The target is a YdeI/OmpD-associated family protein from Streptomyces anulatus, possibly a single domain of it.

Target sequence: MRPVGIAVFEARDRDREEKPVWEFDAAQLARFQAEPRAWEWFSGQAPSYRKSAIHYVISAKRDETRERRLDQLIADSLEGVRLKQFRRPGT

The site is a helical surface and its neighbouring loops, where aromatic side chains lie among serines, lysines and arginines. The binder is a 68-residue miniprotein with three helices. All structures and binding effects described here are predicted by computation, and none has been measured at the bench.

Starting binder: QNASEDEAYFMLFSEVFYIVYRYRKEGLSEDEFERRIRELRRIAEEIFGNDPAVIRQFDDFVRDALAN

Here is the predicted structure of the unmutated complex.
Amino acid sequence: MRPVGIAVFEARDRDREEKPVWEFDAAQLARFQAEPRAWEWFSGQAPSYRKSAIHYVISAKRDETRERRLDQLIADSLEGVRLKQFRRPGT
Amino acid sequence: QNASEDEAYFMLFSEVFYIVYRYRKEGLSEDEFERRIRELRRIAEEIFGNDPAVIRQFDDFVRDALAN
């Protein structure tokens, strides 16, 4: 059975602009990979989630904010959960 | 929560974050921003019904994303 919400969302998005490719820089990648359990969990997530999580980290203007967001992402990945803003309340 | 609703939640909120980013960084007009957020809010209501925790989190998330 196809999820209704996903089908509705996909139909609305098919004419949208292409989203940028978001990637960690080398230092960010090395820092994430230094926590291999977090990195393994994150790498196993759906491509759409990985892209959105990367965007959340790298879109911040200030270095301090990017570092804090990466710390948050690594900590959540160690716990095997997605970033809070992308989880339904009560989970 | 079933997996399809969890994925729908993620996709919806990921799109909210992207639209806010475009408004703040890429010159999306205020009128277009408001139109897109209103439509996403309608979709949230359709998928999650009258769950006030989801709708409250939607409004809080838009506000927080605009501030950061």

In the starting model, binder helix 1 makes most of the contacts. Its Tyr9 lies along the target's C-terminal loop from Phe86 to Pro89, while its Phe10, Ser14, Phe17 and Tyr21 follow the target helix from Ser48 to Ser59. The binder also touches the target's N-terminal stretch. Each candidate is made from, and compared with, the best design so far, called the reference.

## Candidate 1: S14T

S14T is predicted to diminish binding sharply, so the starting design remains the reference. Ser14, in binder helix 1, hydrogen-bonds to target Ser52. With threonine there, the binder cannot be placed reliably on the target, leaving no new contacts to inspect. Threonine keeps the hydroxyl, so the cost may come from its extra methyl group crowding the interface or from its lower helix propensity.

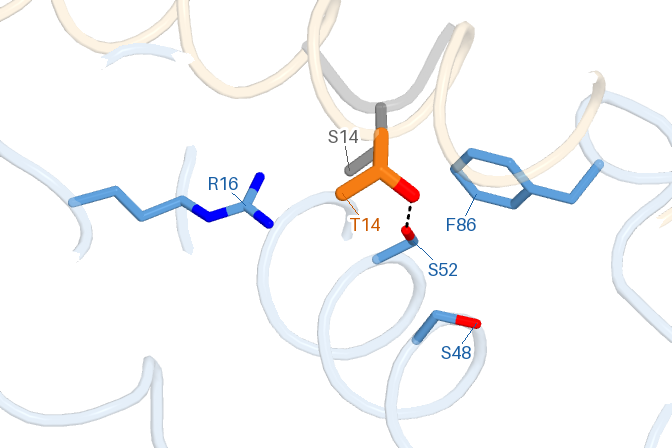
S14T, with the old side chain in gray, the new one in orange, and target Arg16, Ser48, Ser52 and Phe86 in blue. The close-ups each come from a single predicted structure, whose polar contacts are dashed; the discussion ignores those that don't recur across predictions.

## Candidate 2: K25N

K25N is predicted to boost binding and enters the reference. Lys25, in binder helix 1, only grazes target Lys61, whereas asparagine hydrogen-bonds to it. Replacing a like charge with a neutral acceptor plausibly suits this basic spot. Elsewhere, binder Ile43 gains target Val8, and binder Ser14 loses its hydrogen bond to target Ser52, suggesting that this bond is not essential in itself.

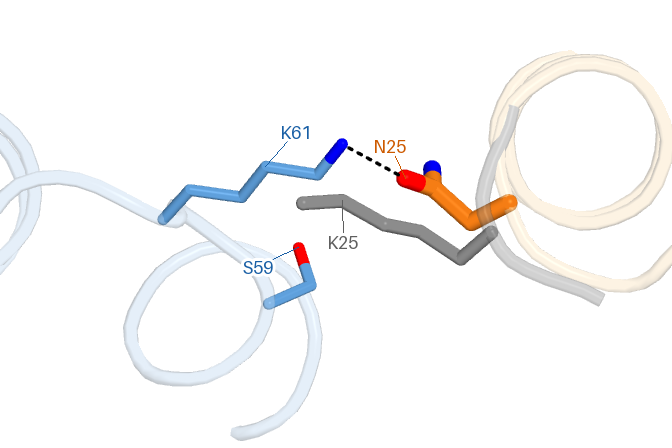
K25N beside target Ser59 and Lys61.

## Candidate 3: F10L, R36S and Q57M

Together, F10L, R36S and Q57M are predicted to diminish binding greatly, and all are dropped. Binder Phe10 nestles among target Ser48, Tyr49, Ser52 and Phe86; leucine no longer reaches Ser52. In the binder's other helices, Ser36 gives up a faint contact with target Asp15, and Met57 picks up target Gln85. The pose shifts, and binder Glu7 loses its salt bridge to target Arg82. Removing a ring from an aromatic pocket is a likely cost, though the three effects cannot be separated.

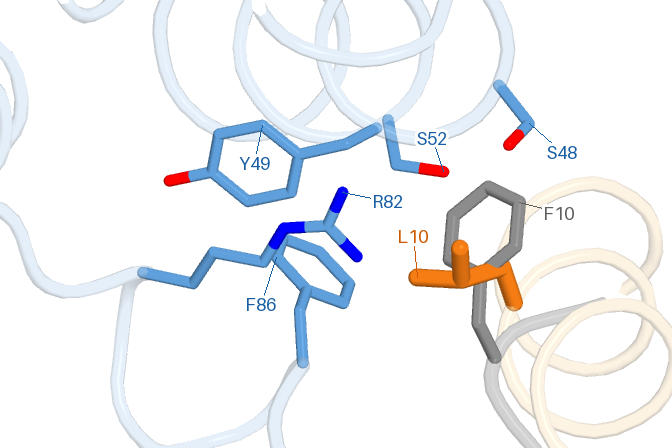
F10L among target Ser48, Tyr49, Ser52, Arg82 and Phe86.

## Candidate 4: I19T

The change I19T is predicted to boost binding and is carried forward. Neither isoleucine nor threonine at this helix 1 position touches the target consistently, and elsewhere binder Glu15 merely loses contact with target Arg12. The side chain becomes smaller and more polar, but the contacts do not explain the gain.

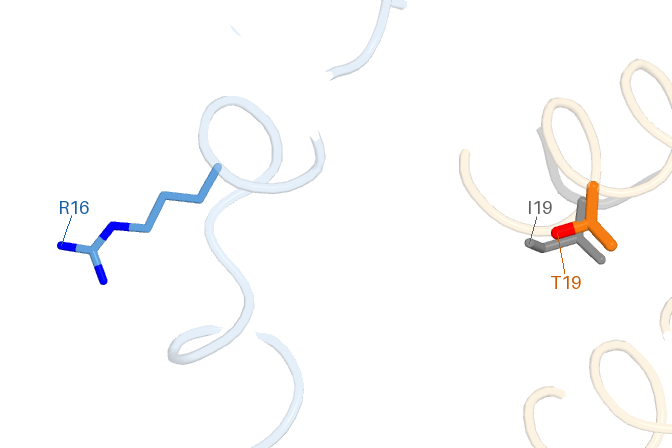
I19T with target Arg16.

## Candidate 5: L12A, F17H and I47L

Combining L12A, F17H and I47L is predicted to diminish binding markedly, and the reference stands. Binder Phe17 lies against target His55, Tyr56 and Phe86, while histidine leaves that helix and touches only Gln85 and Phe86. Binder Ala12 loses the leucine's contact with target Phe9, and binder Leu47 meets target Val4 instead of Gly5 and Ile6. A smaller, more polar ring at position 17 may span the aromatic surface poorly, although the other changes could share the blame.

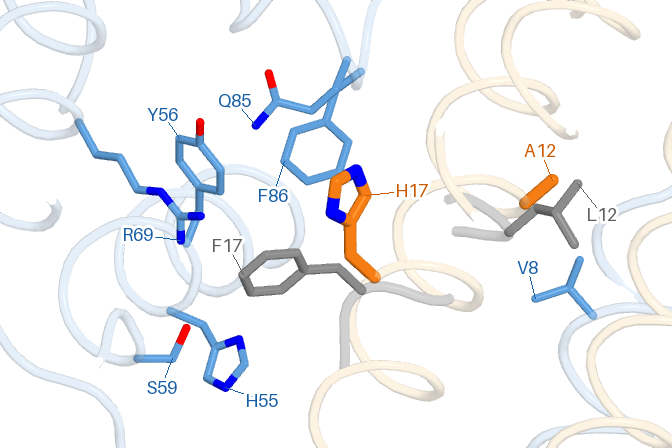
F17H and L12A with target residues including Val8, His55, Tyr56, Gln85 and Phe86.

## Candidate 6: F33A

F33A is predicted to diminish binding severely and is discarded. This position in binder helix 2 has no lasting target contact with either residue. Even so, the pose moves, and binder Glu15 loses its salt bridge to target Lys19. The effect is presumably indirect: the phenylalanine may support the helical bundle that holds the binding face in place.

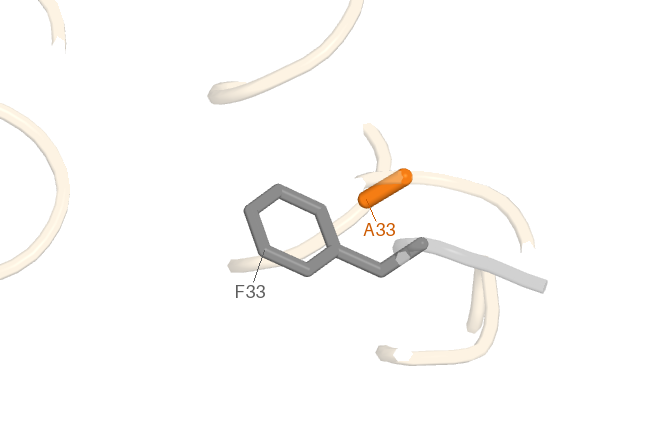
F33A, with no target residue near enough to be drawn.

## Candidate 7: Y21L

Y21L is predicted to diminish binding strongly, leaving the reference as it is. Tyr21, in binder helix 1, rests against target His55 and Ser59, but leucine reaches only His55. As the binder resettles, its Met11 loses target Phe9 and its Glu15 loses target Lys19, although its Ser14 regains target Ser52. In this setting, the shorter side chain seems to cover the end of the target helix less well.

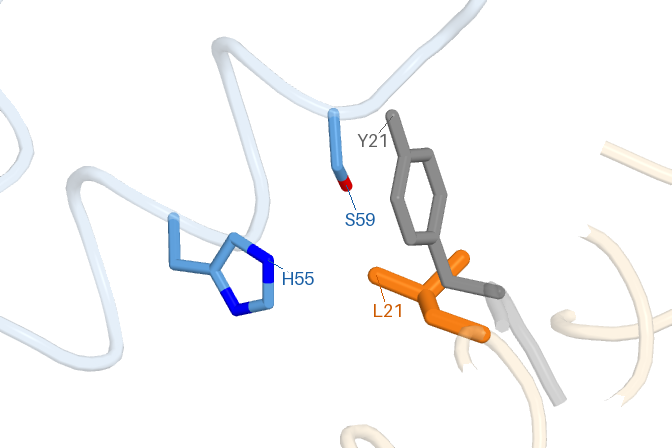
Y21L next to target His55 and Ser59.

## Candidate 8: E5L

With E5L, predicted binding is about unchanged, and the change is not kept. Glu5, early in binder helix 1, forms a salt bridge with target Arg88, and leucine leans against the same arginine instead. The pose shifts, and binder Asp51 also loses its bridge to Arg88, while binder Asp6 forms one. That neighbouring acid may make up for the missing charge.

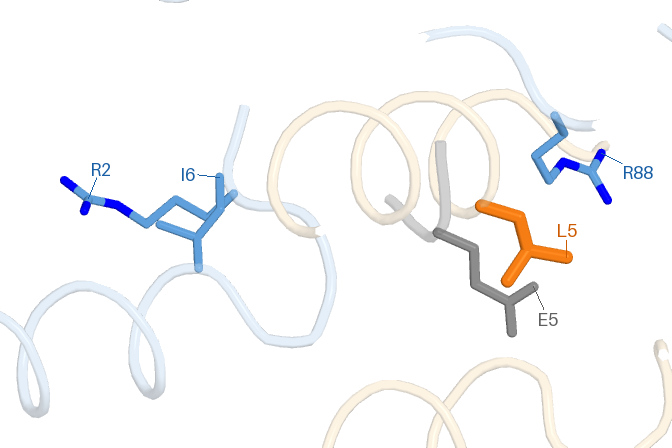
E5L with target Arg2, Ile6 and Arg88.

## Candidate 9: Y18F and Y21L

The pair Y18F and Y21L is predicted to boost binding, and both join the reference. Binder Tyr18 contacts target Lys19, Trp22 and His55. Without the hydroxyl, and in a shifted pose, Phe18 lies along the target helix at Lys51, Ser52 and His55. Binder Leu21 now reaches both target His55 and Ser59, and binder Ser14 again hydrogen-bonds to target Ser52, while contacts with target Phe9 and Lys19 fall away.

This design differs from candidate 7 only by Y18F, so that change makes the difference when Leu21 is present. A less polar ring may let helix 1 settle where leucine fits. Whether Phe18 would help alongside Tyr21 is untested.

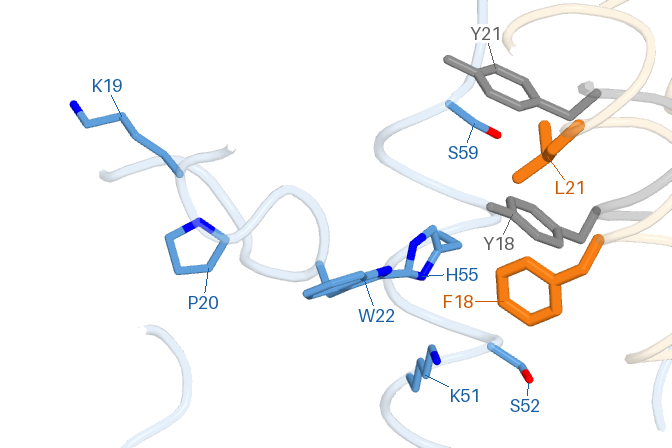
Y18F and Y21L with target residues including Lys19, Trp22, Lys51, Ser52, His55 and Ser59.

## Candidate 10: E15S, V16A and A44L

As a set, E15S, V16A and A44L are predicted to diminish binding heavily, so none is retained. These positions, two in helix 1 and one in helix 2, make no persistent target contact before or after. Yet binder Phe18 loses target Ser52, binder Leu21 loses target His55, and binder Arg24 no longer rests against target Lys61. Altered packing within the bundle could be disturbing helix 1, but no single change can be held responsible.

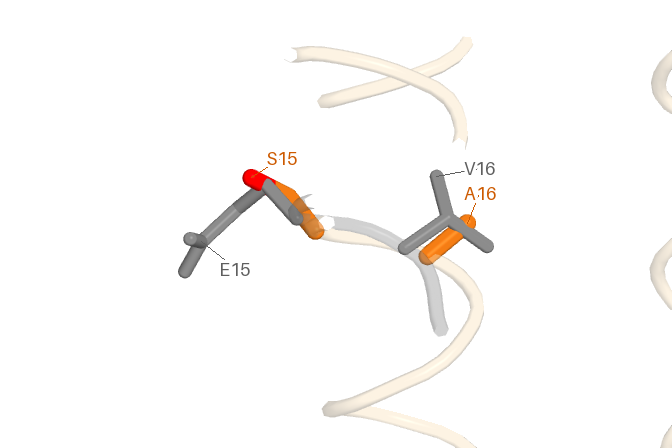
E15S and V16A, with no target residue within drawing range.

## Candidate 11: D51W, A67Q and N68G

Making D51W, A67Q and N68G is predicted to diminish binding substantially, and the reference holds. In a binder loop, Trp51 replaces a salt bridge to target Arg88 with a packing contact. At the binder's C-terminus, Gln67 loses a marginal contact with target Lys61. Binder Asn68 makes a backbone-to-backbone hydrogen bond with that lysine, whereas Gly68 only brushes target Ala60, Thr65 and Arg69. Glycine's flexibility may loosen this anchor, though the bulky tryptophan could also contribute.

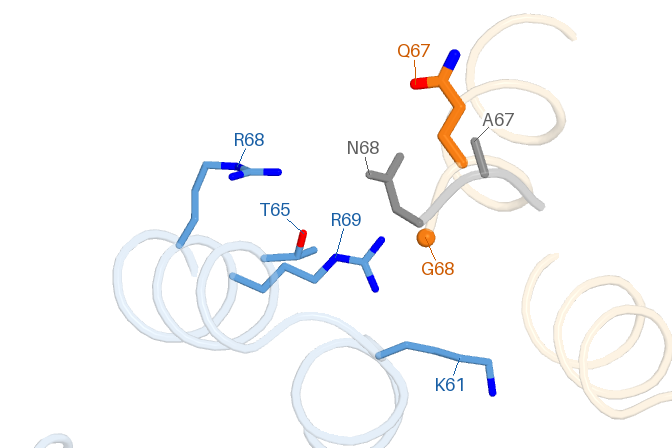
N68G and A67Q near target Lys61, Thr65, Arg68 and Arg69.

## Candidate 12: E5L

Tried on the reference that now carries Phe18 and Leu21, E5L is again predicted to leave binding much the same, and Glu5 stays. Leucine once more trades a salt bridge for packing against target Arg88, which gains binder Asp6 as a partner and loses binder Asp51. The arginine appears to accept several arrangements of nearby acids.

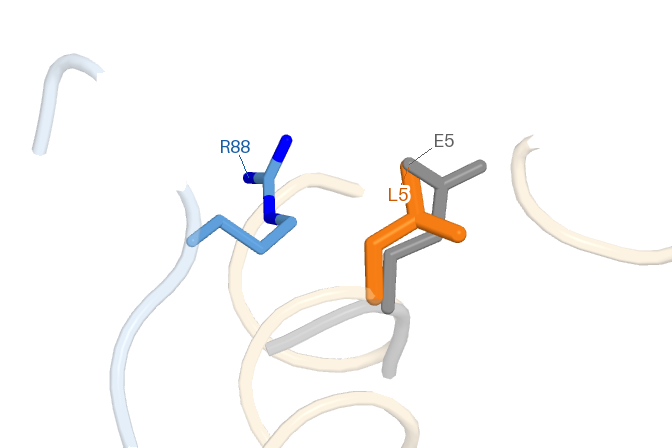
E5L beside target Arg88.

## Candidate 13: F13A, R63E and A67L

F13A, R63E and A67L are together predicted to boost binding, and this candidate becomes the reference. In binder helix 1, Ala13 still touches target Phe86, as the phenylalanine does. Neither Glu63 nor Leu67, in binder helix 3, holds a target contact, but their neighbours gain some: binder Gln57 hydrogen-bonds to the backbone of target Arg87, and binder Phe61 reaches target Tyr56. Binder Asp6 also replaces Asp51 at target Arg88.

Removing the ring might give helix 3 room to approach, and the charge reversal might suit the basic site. Neither idea is tested separately.

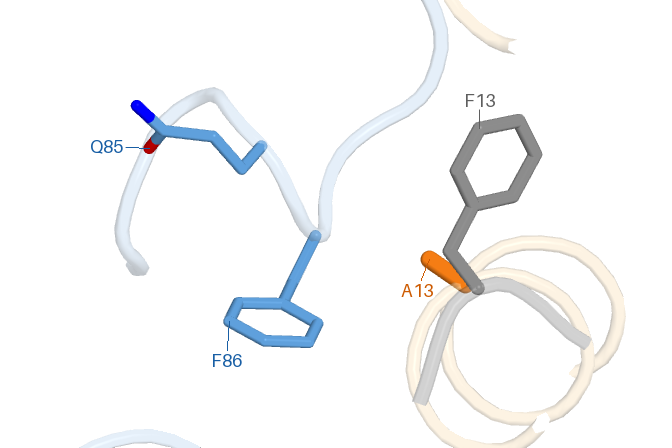
F13A with target Gln85 and Phe86.

## Candidate 14: Y9E and F10L

Y9E with F10L is predicted to diminish binding drastically, and both are rejected. In the reference, binder Tyr9 lines the target loop from Phe86 to Pro89, and binder Phe10 fills the adjacent pocket by target Tyr49. The candidate has no dependable bound arrangement. Losing both rings probably removes more packing than an added negative charge can repay, even near the target's arginines.

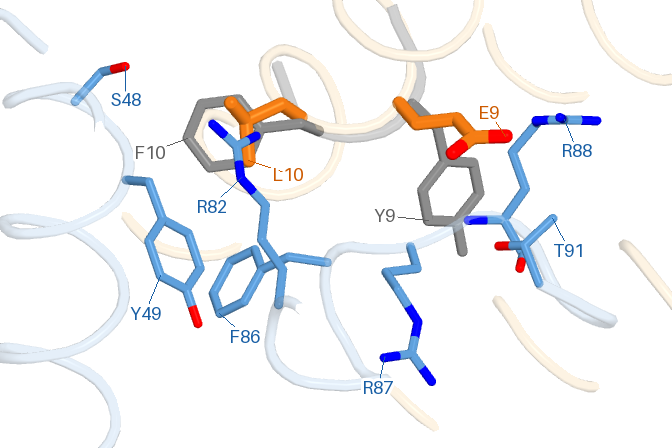
Y9E and F10L laid onto the reference's pose, with target residues including Tyr49, Phe86, Arg87 and Arg88.

## Candidate 15: Y9Q and F10H

The changes Y9Q and F10H are predicted to diminish binding steeply, so the original rings stay. Binder Gln9 hydrogen-bonds to the backbone of target Gln85 and touches Arg87, but lacks tyrosine's contacts with Phe86, Arg88 and Pro89. Binder His10 remains in phenylalanine's pocket and hydrogen-bonds to target Ser52. The new bonds apparently fail to offset the lost packing and the cost of burying polar groups, though each position's share is unknown.

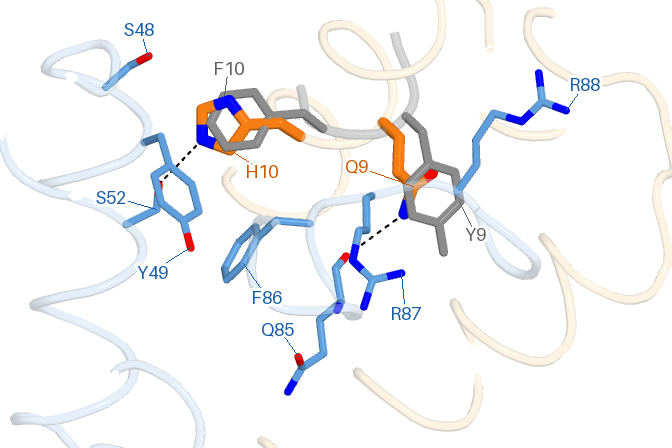
Y9Q and F10H with target Ser48, Tyr49, Ser52 and Gln85 through Arg88.

## Candidate 16: Q57I

Q57I is predicted to diminish binding and is not adopted. Gln57, in binder helix 3, touches target Pro89 and hydrogen-bonds to the backbone of target Arg87. Isoleucine keeps the proline contact, but its side chain cannot make that bond, which is the likely cost.

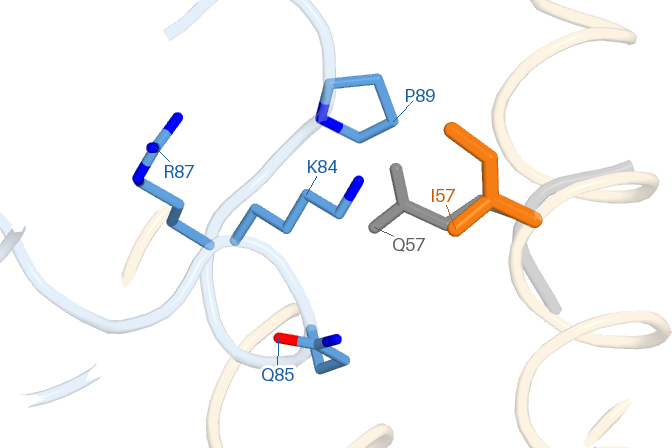
Q57I with target Lys84, Gln85, Arg87 and Pro89.

## The resulting design

The best design is candidate 13, which carries F13A, Y18F, I19T, Y21L, K25N, R63E and A67L. Together these changes are predicted to boost binding greatly over the start, and the interface is modelled with confidence.

Final binder: QNASEDEAYFMLASEVFFTVLRYRNEGLSEDEFERRIRELRRIAEEIFGNDPAVIRQFDDFVEDALLN

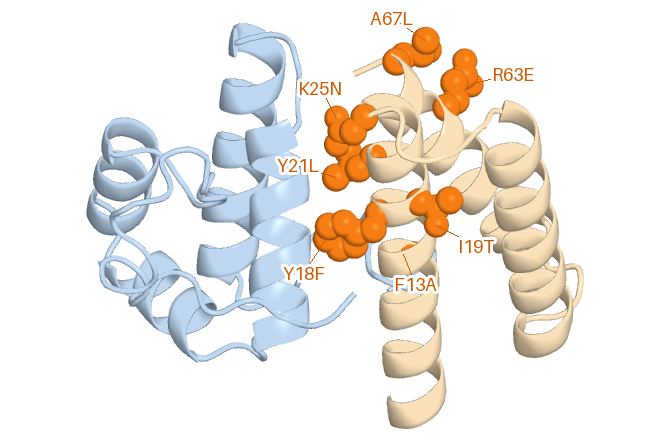
The whole final complex, with the target in pale blue, the binder in pale orange, and side chains that differ from the start as orange spheres.

## What the target wants from a binder

The predictions favor a largely aromatic face on binder helix 1. It places Tyr9 along the target's C-terminal loop, Phe10 against target Tyr49 and Phe86, and Phe17 against target His55 and Tyr56. Binder Phe18 and Leu21 extend this face, with leucine favored only in the company of Phe18. Small residues fit between the rings: serine at position 14 and, in the combination tested, alanine at 13.

Around the edge, the models favor polar partners for the target's basic side chains and loop backbone. Binder Glu5 and Asp6 pair with target Arg88, although Glu5 is replaceable, and binder Asp64 pairs with target Arg69. Binder Gln57 and Asn68 hydrogen-bond to the target backbone, and between them binder Phe61 covers target Tyr56, Gln85 and Phe86. Asparagine is preferred over lysine at binder position 25, though its hydrogen bond does not persist in the final model.

The predictions argue against threonine at binder position 14, isoleucine at 57, and the tested combinations that put smaller or more polar residues at 9, 10 or 17, or glycine at 68. They also counsel care with residues such as binder Phe33, which can matter greatly without steadily touching the target.